# Fitting a nanobody to a bacterial DUF5619 domain

This site on a bacterial DUF5619 domain-containing protein posed a problem of mixed chemistry. Aromatic and aliphatic side chains from its helices and strands lay among charged ones, so a binder had to cover oily surface without stranding a charge away from water or a partner. All structures and effects on binding described here were computed, and are presumably reasonable guesses rather than measurements.

Target sequence: MTQQNHIKIQVDDKNLDFIQAKDIAKQKAKTICADPMLLSWYQGKTGESYPKFECGSRDKPPWVVFAEARGGDLVIDINQGEFIFMYLSLP

Starting nanobody: QVQLQESGGGLVQSGGSLRLSCAASRNISDFNEMGWYRQAPGNQRELVASIFGGGYTAYVDSVKGRFTISRDIAENTVYLQMNSLNPEDTAVYYCKGDGLDRGRPAAYWGKGTQVTVSS

Modelled complex:
């Protein structure tokens, strides 16, 4: 059973790009666990994600299925889905 | 046990180019993300560029248009082509690989290679 911690962040930056968002998400994740590992991500403005495909993804995006299958338990959601990063928190 | 070994650093004049290589001891397709980081004296180590398992690349603004991250899966090597170098690019450059090893998170760092850009 995977328990998820969903953290929503508002960033007021019209020029926020993927690398800046990733850094913000990681810094937030590090306030919750010592060594978060990024499993998957999604960019709402472009539709880009990692991964783009995952076996067993029927009613969920592949980047969600991928992270959940690997124990992903921390979600950082920036600007209501503009960027979403899914992490595995280390014990 | 994964080993990452950087090479290609050195001294170069402003405006010059260098190509960094990061050779891995196992298939780089096993990493979710590989990236180049750099650390100048007195600063925190910062991400420069990333490449993800699907081939997606991303760069910090200060290097966009000048640096290109790429990989050769057959050679188990990730590259950083650095063009139009300036003194602010002077740093130790590190290769990093992130992934799951037998279901557990694992991150691997190289020992770093010095890049010095003279004015």
């Amino acid at each position: 059973m995977t328990q998820q911690n969903h953290i929503k962040i508002q960033v007021d930056d019209k020029n926020l790009d993927f690398i800046q968002a990733k850094d913000i998400a990681k810094q937030k994740a590090k306030t919750i666990c010592a060594d978060p590992m990024l499993l998957s991500w999604y960019q709402g403005k472009t539709g880009e994600s990692y991964p783009k495909f995952e076996c067993g993804s029927r009613d969920k995006p592949p980047w969600v299925v991928f992270a959940e299958a690997r124990g992903g338990d921390l979600v950082i959601d920036i600007n209501q889905g503009e960027f979403i990063f899914m992490y595995l928190s280390l014990p | 046990q994964v080993q990452l070994q950087e090479s290609g650093g050195g001294l170069v004049q402003s405006g010059g180019s260098l190509r960094l290589s990061c050779a891995a001891s196992r298939n780089i397709s096993d990493f979710n993300e590989m990236g180049w980081y750099r650390q100048a004296p007195g600063n925190q180590r910062e991400l420069v560029a990333s490449i993800f398992g699907g081939g997606y690349t991303a760069y910090v603004d200060s290097v966009k248009g000048r640096f290109t991250i790429s990989r050769d899966i057959a050679e188990n090597t990730v590259y950083l082509q650095m063009n139009s170098l300036n003194p602010e690019d002077t740093a130790v450059y590190y290769c990093k690989g992130d992934g799951l090893d037998r279901g557990r998170p694992a991150a691997y760092w190289g020992k770093g290679t010095q890049v010095t850009v003279s004015s």

Residues are numbered sequentially along each chain, not by an antibody scheme. Every change was made in the nanobody, and each mutant was compared with the parent, meaning the best design up to that point.

At the start, the nanobody's CDR2 loop set Phe52, Tyr56 and Ala58 against the region around the target's Phe18 and Trp41. In CDR3, Leu100 and Pro105 rested on target Met37 and its neighbors. Two salt bridges joined nanobody Glu33 to target Lys22 and nanobody Lys64 to target Asp17.

## The loops near the target's Tyr50 and Met37

Changing glycine 54 to isoleucine and alanine 106 to valine was predicted to weaken binding. Gly54 in CDR2 had only grazed target Tyr50, and Ala106 in CDR3 had only grazed target Met37. Neither larger side chain found a lasting partner, so the extra hydrophobic bulk may simply have faced solvent. The starting design remained the parent.

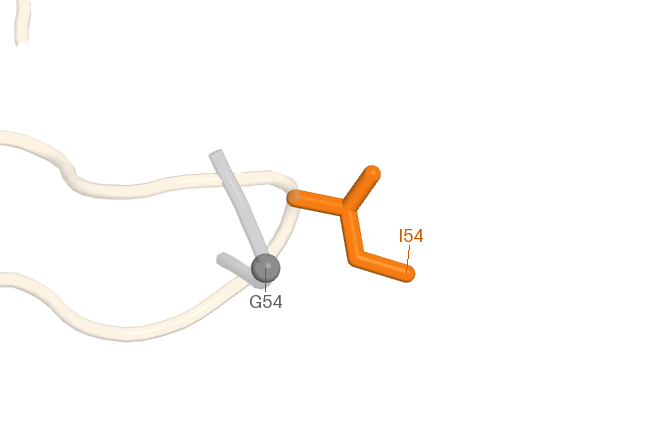
Glycine 54 to isoleucine, with the old side chain gray and the new one orange; target residues, blue in the close-ups, are too distant to be drawn here. Only one of the repeated predictions is pictured each time, with dashes for its possible hydrogen bonds; the description keeps to bonds found in a majority of the models.

Asparagine 32 to valine, together with leucine 100 to tyrosine, was computed to be unfavorable. In CDR1, Val32 kept asparagine's contact with target Tyr50 and added target Leu39. Tyr100 held on to target Leu39 and Arg70 but lost Met37. A rigid ring may have fitted this spot less well than leucine, although either change could have been responsible. Neither was kept.

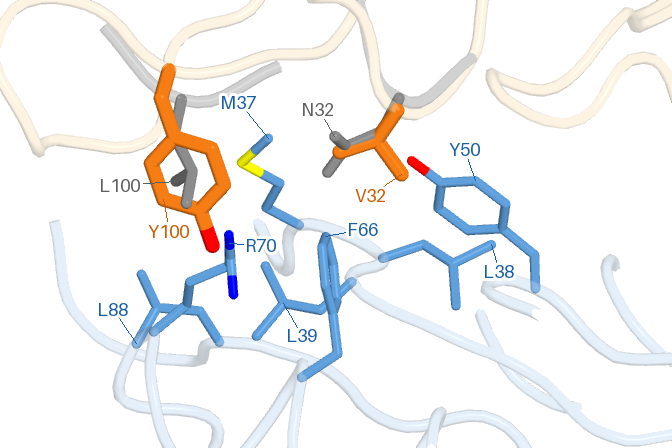
Asparagine 32 to valine and leucine 100 to tyrosine, with target Met37, Leu39, Tyr50 and Arg70.

## CDR2 and the aromatic patch

The mutant with serine 50 to aspartate and tyrosine 56 to isoleucine was predicted to impair binding. Asp50 turned a faint contact with target Lys22 into a salt bridge, but the bridge from nanobody Lys64 to target Asp17 disappeared. Tyr56 had lain against target Phe18, Trp41 and Glu48 and hydrogen-bonded to Gln43, whereas Ile56 reached only target Trp41 and Tyr50. The new ion pair apparently could not offset these losses, and the parent stayed.

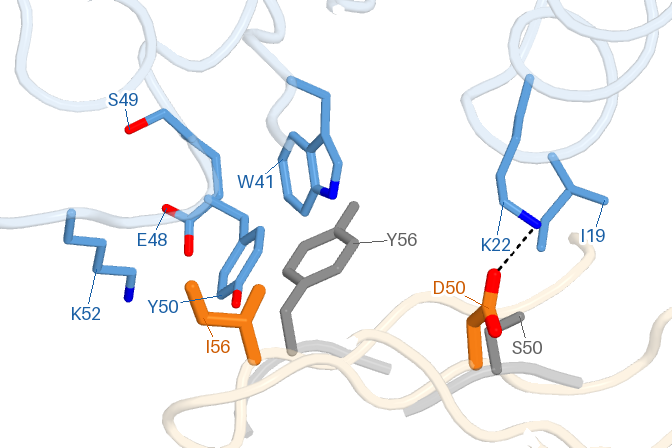
Tyrosine 56 to isoleucine and serine 50 to aspartate, with target Lys22, Trp41, Glu48 and Tyr50.

Glutamate 33 to lysine with tyrosine 56 to tryptophan was predicted to weaken binding greatly. The mutant could not be placed reliably on the target, so its contacts were unknown. Reversing the charge at 33 would have put a lysine beside target Lys22, the former salt-bridge partner, and tryptophan may have been too large for the space Tyr56 filled. Both were discarded.

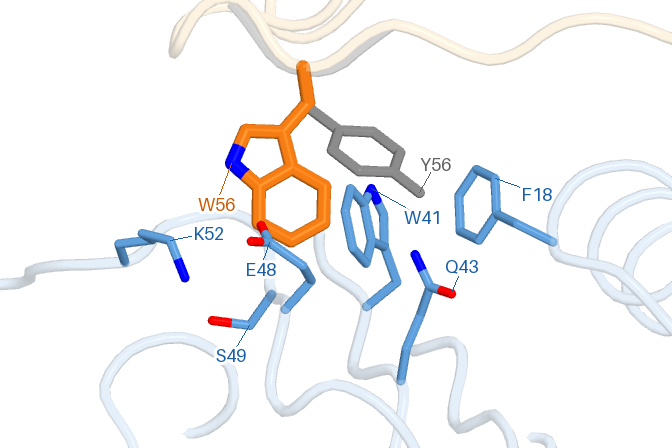
Tyrosine 56 to tryptophan, laid onto the parent's pose, with target Phe18, Trp41, Gln43 and Glu48.

Replacing tyrosine 56 and alanine 58 with methionine and serine, respectively, was computed to be strongly unfavorable. Again no dependable binding arrangement emerged. Methionine is hydrophobic but lacks a ring's flat face, while serine would have brought a hydroxyl to where Ala58's methyl group met target Phe18 and Ile19. Both plausibly disturbed the same patch, and the parent was retained.

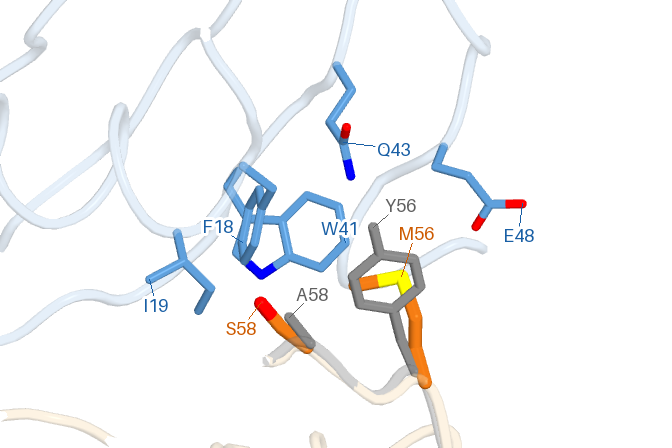
Tyrosine 56 to methionine and alanine 58 to serine, laid onto the parent's pose, with target Phe18, Ile19, Trp41 and Gln43.

A mutant combining glycine 53 to tyrosine with tyrosine 56 to lysine was predicted to impair binding severely. Its position on the target was uncertain. Gly53 had just brushed target Tyr50, and a ring there may have crowded the loop. Lys56 might in principle have paired with target Glu48, but it also meant trading an aromatic face for a charge beside target Phe18 and Trp41. Neither change went forward.

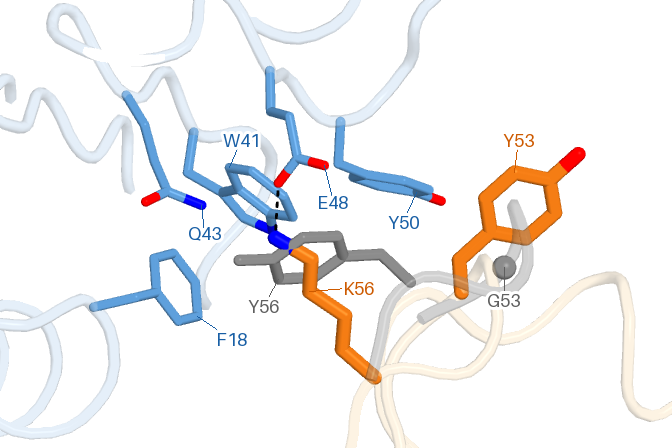
Tyrosine 56 to lysine and glycine 53 to tyrosine, with target Phe18, Trp41, Glu48 and Tyr50.

## The strand surface around Met37 and Leu88

Tyrosine 59 to asparagine plus proline 105 to isoleucine was predicted to weaken binding. Position 59 made only a glancing contact with target Ile19 either way. Pro105 had touched target Met37, Leu88 and Leu90, and isoleucine kept the first two. Proline also restricts the backbone, so replacing it may have loosened CDR3. The parent was unchanged.

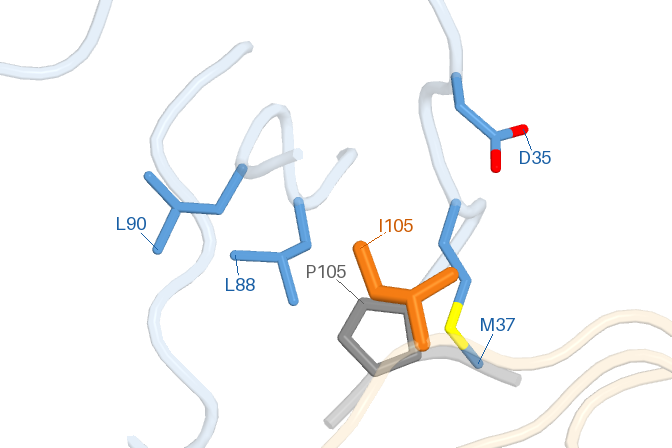
Proline 105 to isoleucine, with target Met37, Leu88 and Leu90.

Changing asparagine 32 to leucine and glycine 55 to aspartate was predicted to strengthen binding. Where Asn32 had leaned on target Tyr50, Leu32 settled against target Met37, Leu39 and Phe66. Position 55 had no consistent partner before or after. Elsewhere, nanobody Asp98 gained contact with target Met37, and nanobody Phe52 lost contact with target Lys22.

Leucine was the likelier contributor, though it was not tested alone. It extends farther than valine, and it reached a hydrophobic cluster that the earlier Val32 had met only at target Leu39. This mutant became the parent, carrying both changes.

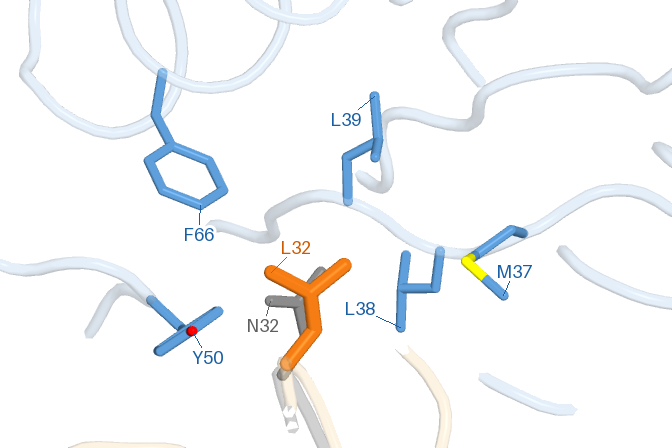
Asparagine 32 to leucine, with target Met37, Leu39, Tyr50 and Phe66.

Leucine 100 to lysine, paired with glycine 103 to proline, was computed to be highly unfavorable. No trustworthy complex was obtained. In this parent Leu100 lay against target Leu39 and Arg70, so lysine would have brought a positive charge to a hydrophobic residue and another cation. Gly103 had only skimmed target Leu88, but proline could have forced a different loop shape. The pair was dropped.

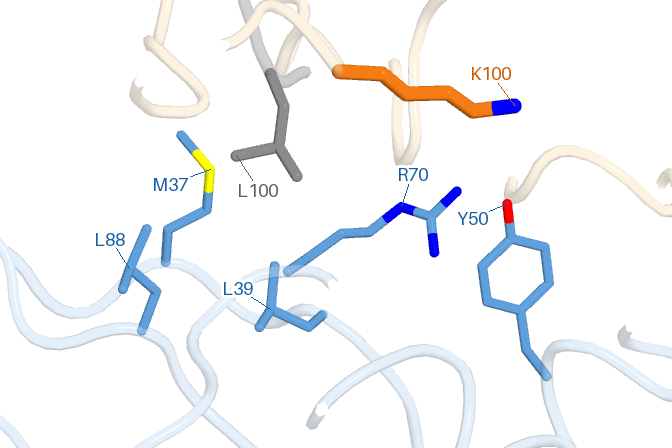
Leucine 100 to lysine, with target Met37, Leu39, Arg70 and Leu88.

## The Phe18–Ile19 helix and the CDR3 contacts

The combination of alanine 58 to isoleucine and aspartate 98 to glycine was predicted to weaken binding sharply. The binding mode was left unresolved. Ala58 already touched target Phe18 and Ile19, perhaps leaving no room for a branched side chain. Glycine at 98 would have removed the side chain next to target Met37 and made CDR3 more flexible. The parent stayed.

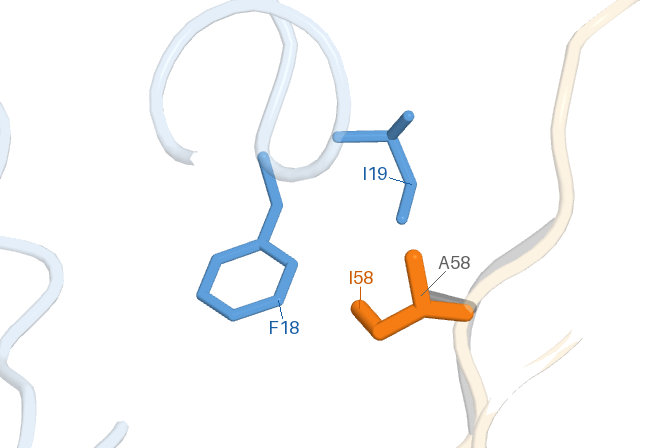
Alanine 58 to isoleucine, laid onto the parent's pose, with target Phe18 and Ile19.

For alanine 58 to glycine with proline 105 to isoleucine, binding was predicted to be greatly impaired. This mutant also lacked a reliable placement. Glycine removed the methyl group facing target Phe18 and Ile19, while isoleucine replaced the proline ring beside target Met37, Leu88 and Leu90. Two separate hydrophobic contacts may thus have suffered at once, and neither change was adopted.

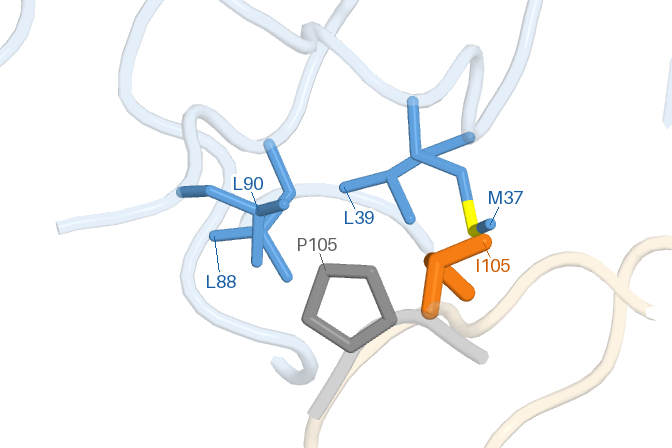
Proline 105 to isoleucine, laid onto the parent's pose, with target Met37, Leu88 and Leu90.

Leucine 32 to threonine and proline 105 to tryptophan were together computed to be very unfavorable. With no credible geometry to inspect, the explanation was tentative. Threonine is shorter and more polar than leucine, a poor match for target Met37, Leu39 and Phe66. Tryptophan may have overfilled the spot occupied by proline. The parent was kept.

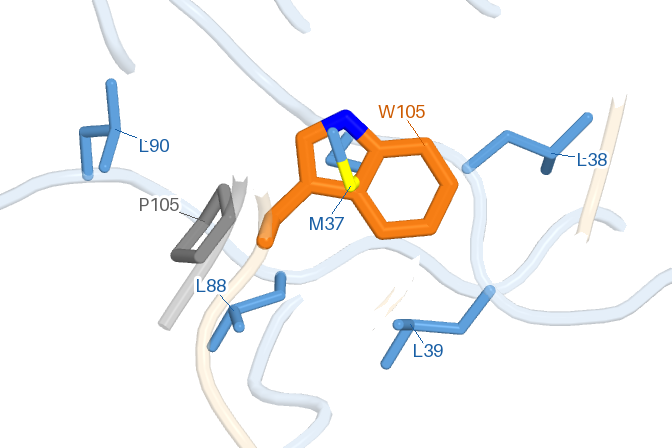
Proline 105 to tryptophan, laid onto the parent's pose, with target Met37, Leu39, Leu88 and Leu90.

The mutant carrying alanine 58 to serine and glycine 99 to aspartate was predicted to weaken binding substantially. Ser58 kept target Ile19 but lost Phe18, and Asp99, like the glycine, scarcely met target Met37. Nanobody Leu100 regained target Met37, but Leu32 lost target Leu39 and Phe52 lost target Phe18. New polar groups beside oily surfaces may have unsettled packing across the interface. Both changes were rejected.

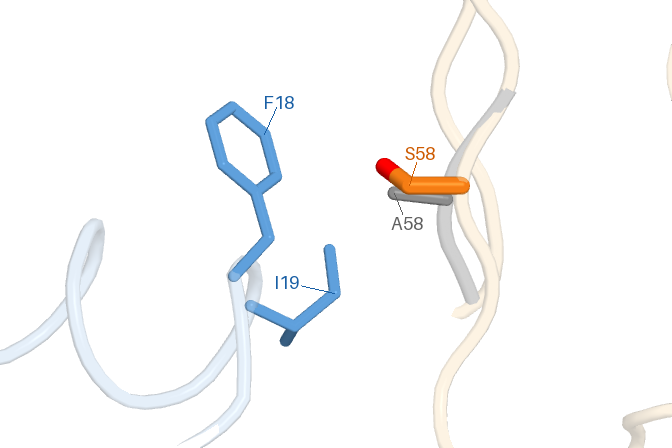
Alanine 58 to serine, with target Phe18 and Ile19.

## The patches at Trp41 and Met37

Tyrosine 56 to phenylalanine, along with aspartate 101 to glutamate, was predicted to improve binding. In this parent, Tyr56 rested only on target Trp41 while hydrogen-bonding to Gln43. Phe56 gave up that bond but lay against target Phe18, Trp41 and Glu48. Position 101 had no persistent contact in either form. Losing the hydroxyl may have let the ring seat more fully, although the two changes were not separated. Both passed into the new parent.

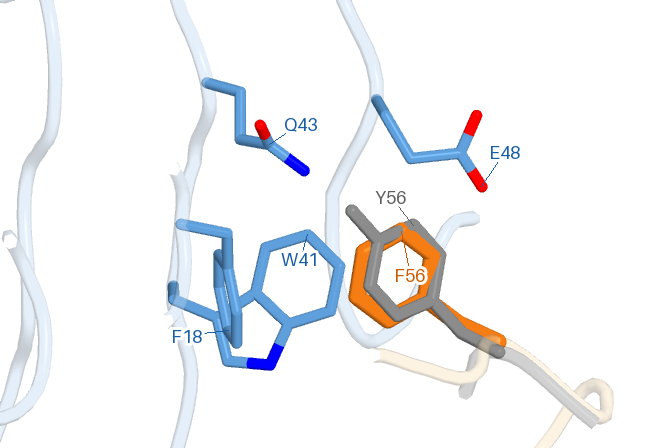
Tyrosine 56 to phenylalanine, with target Phe18, Trp41, Gln43 and Glu48.

Changing glycine 99 to leucine and alanine 107 to serine was computed to be favorable. Leu99 touched target Met37 as lightly as glycine had, and Ser107 acquired only a marginal contact with the same residue. These contacts did not explain the gain, and an effect on the shape of CDR3 was only a possibility. This mutant became the parent.

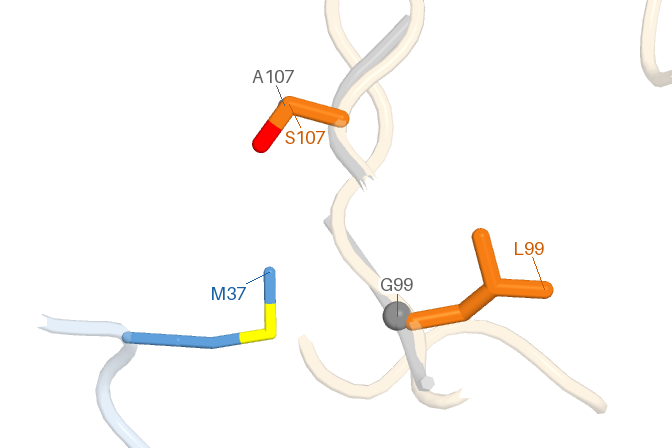
Glycine 99 to leucine and alanine 107 to serine, with target Met37.

Phenylalanine 52 to lysine with phenylalanine 56 to serine was predicted to impair binding drastically. The mutant had no well-defined position on the target. Phe52 had contacted target Phe18, Leu38, Trp41 and Tyr50, and Phe56 had shared target Phe18 and Trp41 with it. Exchanging both rings for a charge and a small polar group probably dismantled the hydrophobic core of the interface. The parent stood.

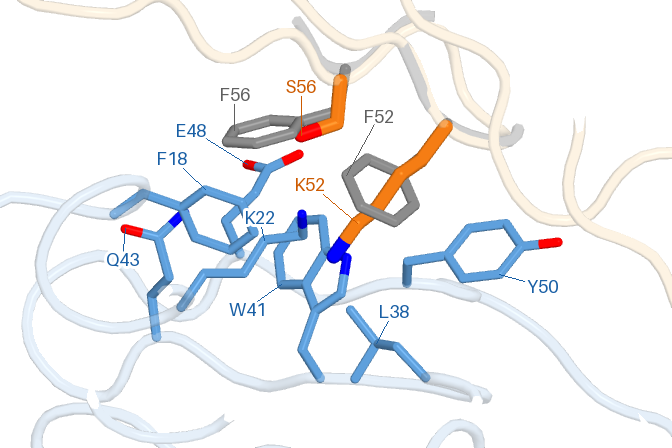
Phenylalanine 52 to lysine and phenylalanine 56 to serine, laid onto the parent's pose, with target Phe18, Leu38, Trp41 and Tyr50.

## What the target wants from a binder

The best design overall carried Leu32, Asp55, Phe56, Leu99, Glu101 and Ser107. It was predicted to bind far more strongly than the starting nanobody, and its interface was modelled with confidence.

Best design: QVQLQESGGGLVQSGGSLRLSCAASRNISDFLEMGWYRQAPGNQRELVASIFGGDFTAYVDSVKGRFTISRDIAENTVYLQMNSLNPEDTAVYYCKGDLLERGRPASYWGKGTQVTVSS

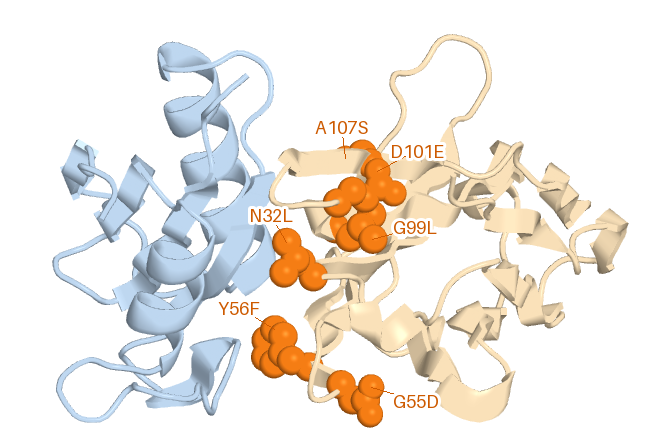
The whole final complex, with the target pale blue, the nanobody pale orange and the side chains that differ from the start as orange spheres.

Because every mutant held two changes, preferences at single positions remained inferences. The predictions favored two hydrophobic patches. In the first, phenylalanines at nanobody positions 52 and 56 covered target Phe18 and Trp41, with a small alanine at 58 against target Phe18 and Ile19 and framework Leu47 also on Ile19. In the second, Leu32 met target Met37, Leu39 and Phe66, Leu100 met target Leu39 and Arg70, and Asp98 and Pro105 met target Met37, with the proline also on Leu88.

The favored designs kept an acid at 33 for target Lys22 and a base at 64 for target Asp17. Two like-charge pairings remained untested: nanobody Asp61 near target Asp17, and nanobody Lys96 near target Lys26.

The predictions argued against replacing the ring at 56 with anything non-aromatic or larger, and against making position 58 bigger, smaller or more polar. They also disfavored losing Leu100 or Pro105, reversing the charge at 33, and putting lysine or small polar side chains in place of the hydrophobic residues that carried either patch.